Designing a nanobody against an Acidocella CHAP domain

The target is a CHAP domain-containing protein from Acidocella, and the sequence used here may represent just one domain of it.

Target sequence: MAHFDKDKFAEYITAHVSKQRFGEGRCAHYVRMALAAAGMRPVTWPEPARLWGGTLLALGFIPVPAPNYVPQKGDIVVIQPVKAGEAGHIEGYNGKNWVSDFVQDDFWPSHMYAKAKPGFVVYRRAD

Starting nanobody (VHH), 124 residues: QVQLVESGGSLVQPGGSLRLSCAASGRTSDIEFMGWFRQAPGKEREFVAAIDRGTDIINYADSAKGRFTLSRDNTKNTVYLQMNSLKPDDTAVYYCAALSLRPRGGGPSYDLYWGQGTQVTVSS

Backbone model:
């Protein structure tokens, strides 16, 4: 079936970031474009990042068990919003950094996220 | 803790239909989504269908679209998979899955629960 090109995903998402920080709402667009470049085209997708779990499942990603998690190239994380009703966050691992609409310095995309540490799910496709 | 019990797996002929059920019990209020995966002999487990509890959005794998319908009981934590036009390639153990999102500081904050599985065999 469709193949997930993890190298292309990592190259694309890293190459198409903005120098300016952009928060919630735009991250899903960047992850979606990188998925498409890597051969993973969803038929439909939700606007807010927080709802992307089902879309990733439909693309053949599976939640990774939480204990002893070690990031791998192509992993995608859906993070719940700091405040209820906000978009949340989605990011992909390029082998070195978590990347959304910018290359992140750490797992959490901002001070607010690092402080609140909202819930998240890690998704992986075994290709 | 969430417990999942599947039922409805059987032997059927090609073109037949089956309805699978999965009942969740325990701490079900934190469940983010419920759905079905399957595993055929010698293959990796694959996604079939899932429903998001917050939005009732349903996602289907390509292999399920048009033939399978996921639904749920609004007042109970039970999901159903109606499988029509079954093919030999649908032969697998079908697993119910539930993902619950529970707050905890500093790490991954979800649990993935699996049922025991129910066998579906499509053979002439």

The binding site combines a helical stretch, target residues Arg50 to Ala58, with a loop around Ile62 to Ala66 and a strand running from Phe120 to Tyr123. In the starting model, the nanobody's framework residues Phe37 and Phe47 rest on target Ile62 and on Leu57 and Ala58, respectively. CDR2 meets the helix, while CDR3 lies against the loop and strand. Numbering is sequential along each chain and follows no antibody scheme.

All structures and binding outcomes here are predicted, and none has been measured. Each mutant is compared with the template, the best design up to that point. Mutations are always in the nanobody.

The first mutant is D52N/P108G. Asp52 in CDR2 grazes target Leu51, and Pro108 in CDR3 packs against target Ala66 and Phe120. The modelled interface improves, and this mutant becomes the template. Asn52 still grazes Leu51, Gly108 lightly touches target Pro118, Gly119 and Phe120, and the nanobody's Ser109 loses its hydrogen bond to the Phe120 backbone. These contacts do not explain the gain, which could come from removing a charge or from freeing the loop.

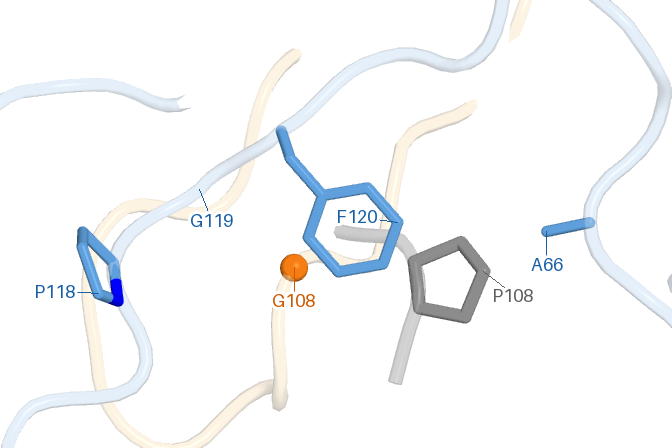
P108G beside target Ala66, Pro118, Gly119 and Phe120, with the old side chain in gray, the new one in orange and target residues in blue. Here and below, any dashes link polar atoms that lie close in one sampled model; only those that persist from model to model count as bonds in the text.

In N59D/Y110I, the residues replaced are Asn59 of CDR2, which sits on target Gly54, and Tyr110 of CDR3, which packs against target Val64, Phe120 and Val121 and hydrogen-bonds to the Val64 backbone. The result is a large predicted loss, with no reliable binding pose. Isoleucine lacks tyrosine's ring and hydroxyl, and aspartate brings a charge to the helix, so either could be responsible.

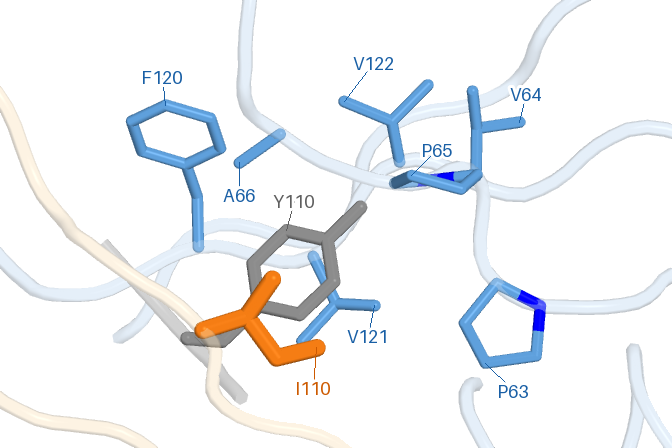
Y110I overlaid on the template's pose, near target Val64, Phe120 and Val121.

R102L replaces a CDR3 arginine that only brushes target Gly119. The modelled interface is essentially unchanged, and the template stays. Leu102 finds no lasting contact, which suggests that this side chain contributes little.

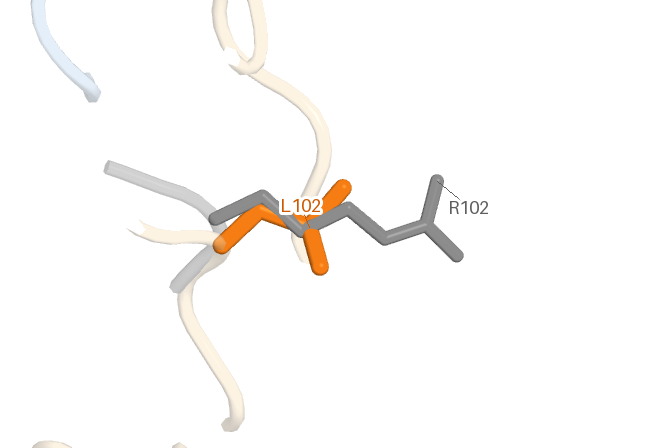
R102L, with no target residue close enough to be drawn.

G108D/Y110N alters the glycine lying lightly against target Pro118 to Phe120, along with the tyrosine spanning target Val64, Phe120 and Val121. Here the modelled interface deteriorates. Asp108 just reaches Phe120, while Asn110 packs only on Val121 and makes no bond to Val64. A small polar side chain probably covers this nonpolar patch poorly, although the added charge may also matter.

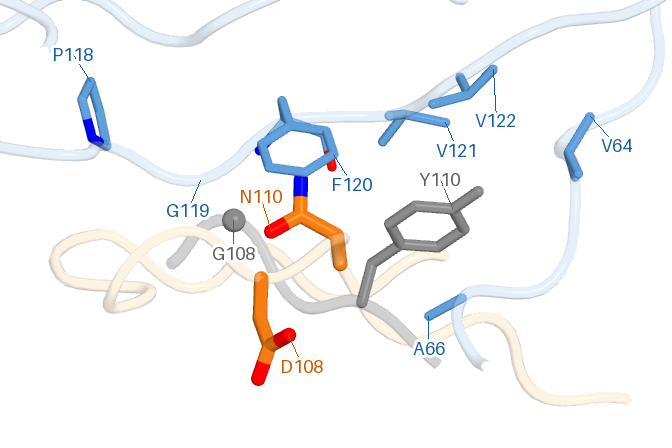
G108D/Y110N with target Val64, Ala66 and Pro118 to Val122.

L99F/L112R changes two CDR3 leucines that both rest on target Pro63, with Leu99 also touching target Val121. A large predicted loss follows, and the mutant cannot be placed on the target with confidence. Phenylalanine may crowd the space at 99, and arginine is an unlikely partner for a nonpolar proline ring.

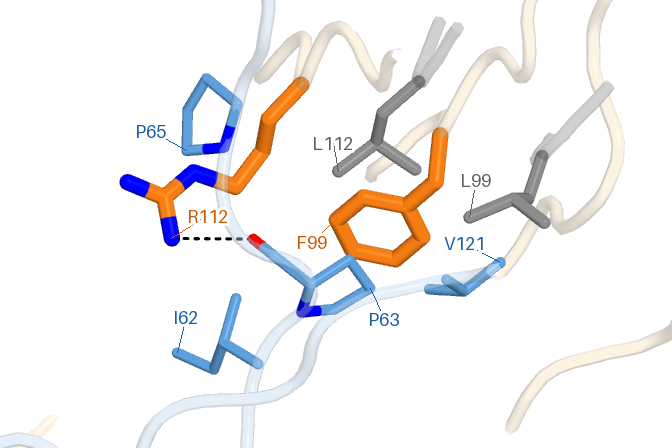
L99F/L112R near target Ile62, Pro63, Pro65 and Val121.

L99W/Y110R again replaces the leucine on target Pro63 and Val121, together with the tyrosine bonded to target Val64. The modelled interface deteriorates sharply. Trp99 packs on target Leu57 and Pro63 but leaves Val121, and Arg110 merely skims target Ala66 and Pro67. The nanobody's Leu101 picks up Val121, while its Leu112 loses Pro63. Extra bulk and charge appear to disrupt the nonpolar cluster.

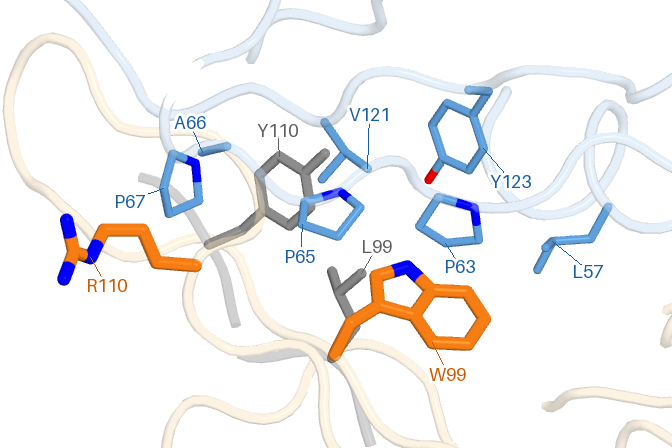
L99W/Y110R among target Leu57, Pro63, Ala66, Pro67 and Val121.

L99F/L101F puts rings in place of Leu99, on target Pro63 and Val121, and Leu101, which packs against target Gln80, Gly119 and Phe120. The predicted loss is large, and no dependable pose emerges. Every mutant so far that enlarges residue 99 has fared badly, hinting at limited room, though each also carries a second mutation.

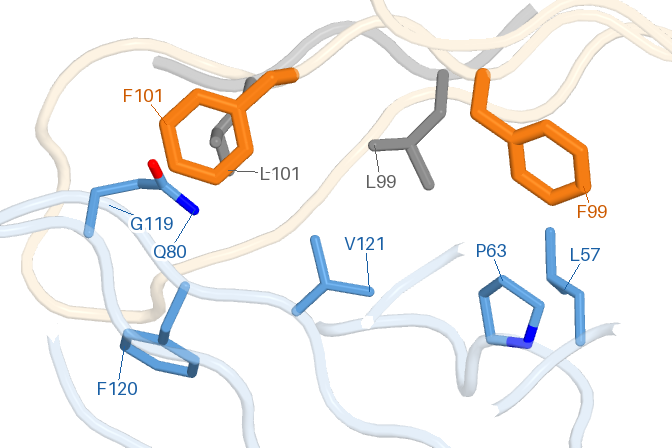
L99F/L101F beside target Pro63, Gln80 and Gly119 to Val121.

A50I/N59H moves to CDR2, where Ala50 is in slight contact with target Leu57 and Asn59 sits on target Gly54. This pair gives a predicted loss. Yet Ile50 now packs on Leu57, and His59 touches both Gly54 and target Thr55. More contact need not mean a better fit, and larger side chains may hold the nanobody away from the helix.

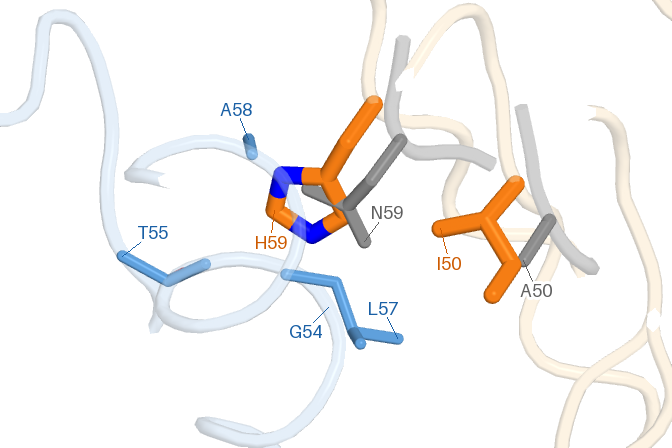
A50I/N59H against target Gly54, Thr55, Leu57 and Ala58.

I57T replaces a CDR2 isoleucine that grazes target Leu51. The modelled interface deteriorates. Thr57 has no steady partner, and farther away the nanobody's Tyr110 loses target Phe120 and its Leu112 loses target Pro63. Even a light nonpolar contact may therefore help set the angle of the whole binder.

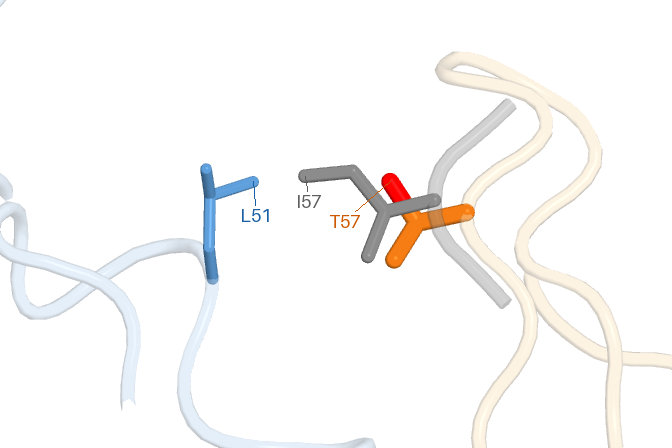
I57T beside target Leu51.

F33Y adds a hydroxyl to a CDR1 ring that lies on target Gly53 and Gly54. The outcome is a predicted gain, and the mutation joins the template. Tyr33 keeps that packing and hydrogen-bonds to the Gly54 backbone, while the nanobody's Leu101 gains target Val121. Glycines leave the helix backbone accessible, which probably suits a polar group here.

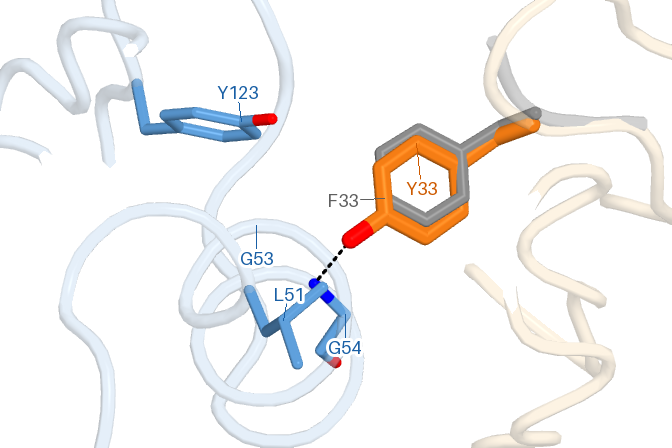
F33Y with target Leu51, Gly53, Gly54 and Tyr123.

D111T changes a CDR3 aspartate that has no consistent contact with the target. The modelled interface improves, and Thr111 is carried forward. It makes no steady contact either, but other nanobody residues shift. Tyr33 gives up target Gly54 to pack on Leu57 and hydrogen-bond to Tyr123, Asn52 bonds to the target Leu51 backbone, and Leu101 leaves target Phe120. The effect seems indirect, perhaps through the shape or charge of CDR3.

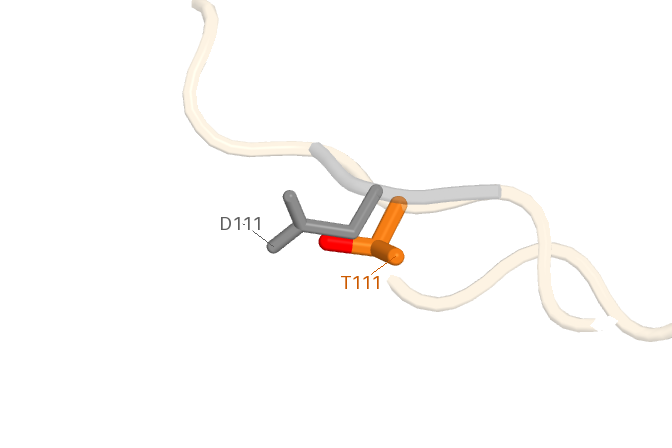
D111T, with no target residue near enough to be shown.

Next comes Y110D/L112I. In the current template, Tyr110 packs on target Val64, Ala66, Phe120 and Val121 and hydrogen-bonds to the backbones of Val64 and Val122, while Leu112 rests on target Pro63. The modelled interface deteriorates greatly. Neither new residue holds a contact, and the pose shifts. The nanobody's Glu32 bonds to target Gln80, and Tyr33 bonds to the target Leu51 and Gly54 backbones, but Tyr33 and Asn52 lose the contacts they had just gained. Aspartate on a nonpolar patch is the likelier cause, though L112I is not tested alone.

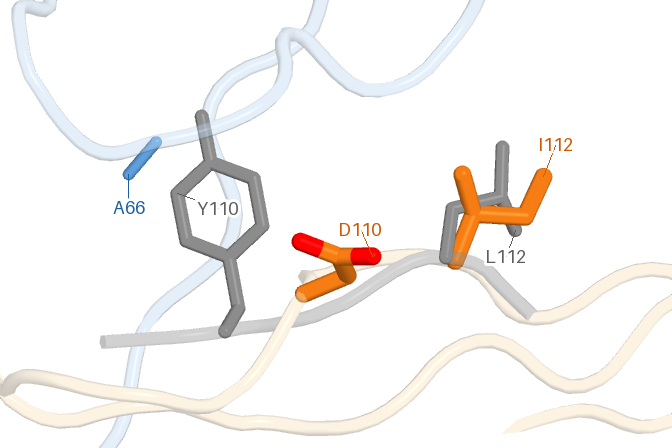
Y110D/L112I near target Ala66, with the template overlaid on the mutant's pose.

N59D/Y110K places charges where Asn59 meets target Gly54 and where Tyr110 bridges the target's loop and strand. There is a large predicted loss, with no trustworthy pose. Lysine cannot reproduce a flat aromatic surface, but Asp59 may share the blame.

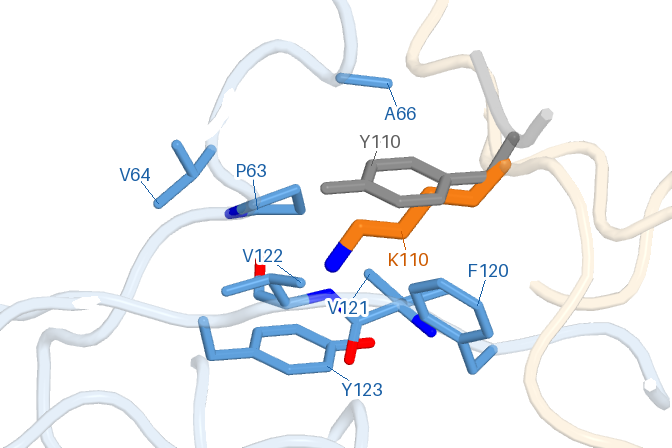
Y110K overlaid on the template's pose, near target Pro63, Val64, Ala66 and Phe120 to Tyr123.

G105A adds a methyl group to a CDR3 glycine that skims target Ala116 to Gly119. The modelled interface holds steady, and the template is retained. Ala105 makes the same light contacts, so there seems to be room for the methyl but little benefit from it.

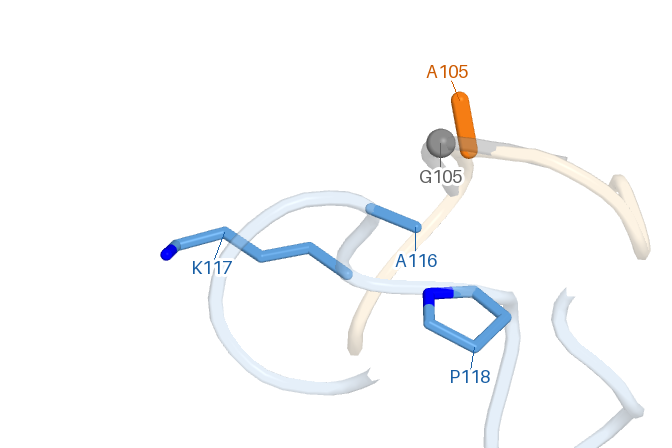
G105A beside target Ala116, Lys117 and Pro118.

G106D/G108D replaces two more CDR3 glycines, the first brushing target Lys117 to Gly119 and the second target Ala66 and Phe120. Neither a predicted gain nor a loss results, and the template stands. The aspartates make no stable contacts. The nanobody loses backbone hydrogen bonds from Arg102 to target Gly119 and from Gly107 to target Lys117, as well as Pro103's packing on target Gln80. Its Leu101 gains target Phe120 and Val121, perhaps compensating. Tolerance of Asp108 here points to Y110N as the main problem in the earlier G108D/Y110N mutant.

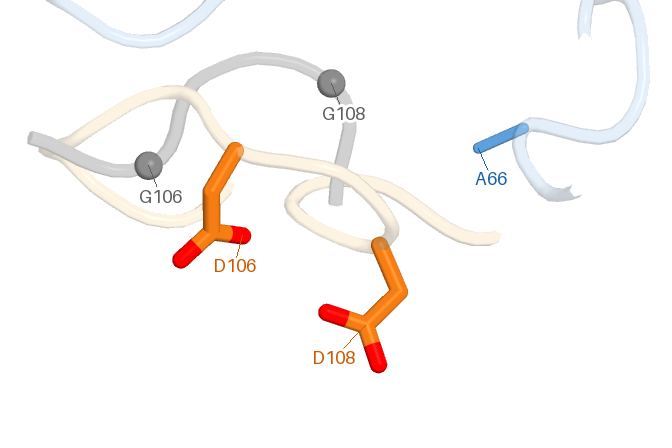
G106D/G108D near target Ala66, with the template overlaid on the mutant's pose.

L101S shortens a leucine that, in this template, packs on target Gly119. This single mutation brings a large predicted loss. Ser101 makes no lasting contact, and the same links from nanobody Arg102, Pro103 and Gly107 disappear. Since the previous mutant lost those links at little cost while Leu101 gained contacts, the leucine's own nonpolar bulk probably matters.

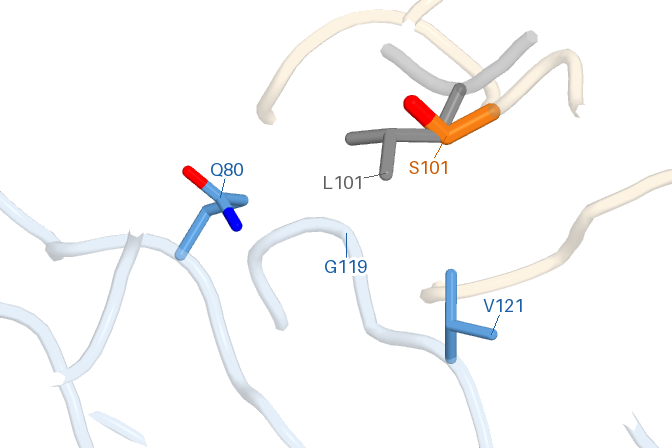
L101S with target Gln80, Gly119 and Val121.

I57S/Y110I alters Ile57, in light contact with target Pro46 and Leu51, and Tyr110, with its packing and bonds to the target Val64 and Val122 backbones. The modelled interface deteriorates severely, leaving no reliable pose. Both mutations resemble earlier unfavorable ones, so both may contribute.

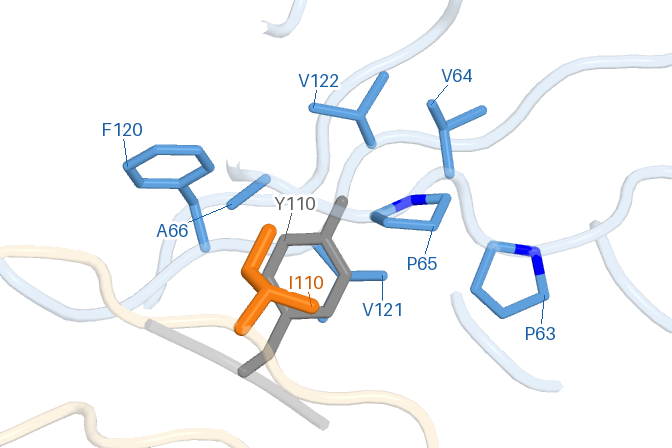
Y110I near target Pro63 to Ala66 and Phe120 to Val122.

Y33V/L99V shrinks Tyr33, which packs on target Gly53 and Leu57 and bonds to Tyr123, and Leu99, which lies on target Pro63 and Val121. A predicted gain makes this mutant the new template. Val33 touches only Gly53, whereas Val99 keeps both of the leucine's partners. The nanobody's Asn52 moves its hydrogen bond from the target Leu51 backbone to that of Gly54, Ile57 packs on target Thr44, and Asn59 hydrogen-bonds to Thr44. Smaller side chains may let CDR2 settle closer, outweighing the tyrosine's bond, but neither mutation can be credited alone.

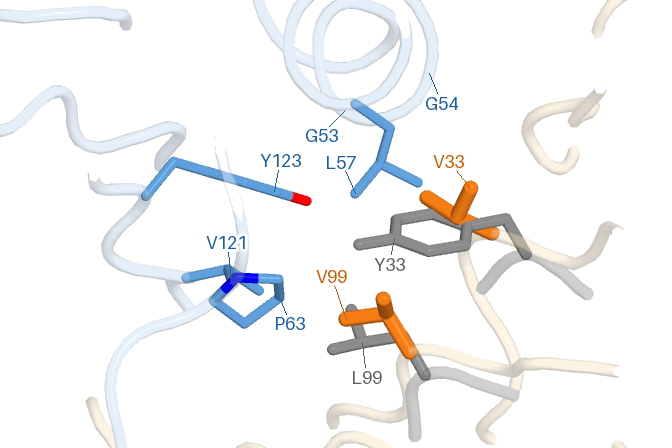
Y33V/L99V with target Gly53, Gly54, Leu57, Pro63, Val121 and Tyr123.

This mutant is the best design overall. It differs from the start by F33V/D52N/L99V/P108G/D111T, a large predicted gain, and its interface is modelled with confidence.

Final sequence: QVQLVESGGSLVQPGGSLRLSCAASGRTSDIEVMGWFRQAPGKEREFVAAINRGTDIINYADSAKGRFTLSRDNTKNTVYLQMNSLKPDDTAVYYCAAVSLRPRGGGGSYTLYWGQGTQVTVSS

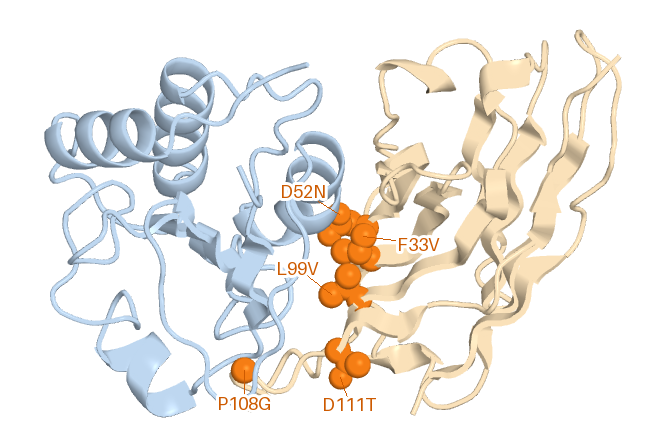
The final complex, with the target in pale blue, the nanobody in pale orange and side chains that differ from the start as orange spheres.

The predictions favor a binder that covers the target's nonpolar patch around Pro63, Val64, Phe120 and Val121. Tyrosine at nanobody position 110 suits it, offering a ring for packing and a hydrogen bond to the Val64 backbone. Every mutant lacking it fares worse, though all carry a second mutation. Around it, the models favor compact aliphatic residues: valine or leucine at 99, and leucine at 101 and 112. Nanobody Arg102, Pro103 and Gly107 add backbone hydrogen bonds along target Lys117 to Phe120, and the side chains at 102, 105, 106 and 108 tolerate the changes tried.

Toward the target helix, the predictions favor nonpolar Ile57 and neutral, hydrogen-bonding asparagines at 52 and 59, with framework Phe37 and Phe47, never varied, packing alongside. Position 33 does well as tyrosine or, together with Val99, as valine, and threonine is preferred to aspartate at 111. The changes they argue against are aromatic bulk at 99, charged or small residues at 110, small polar residues at 57 or 101, and enlarging 50 and 59 together.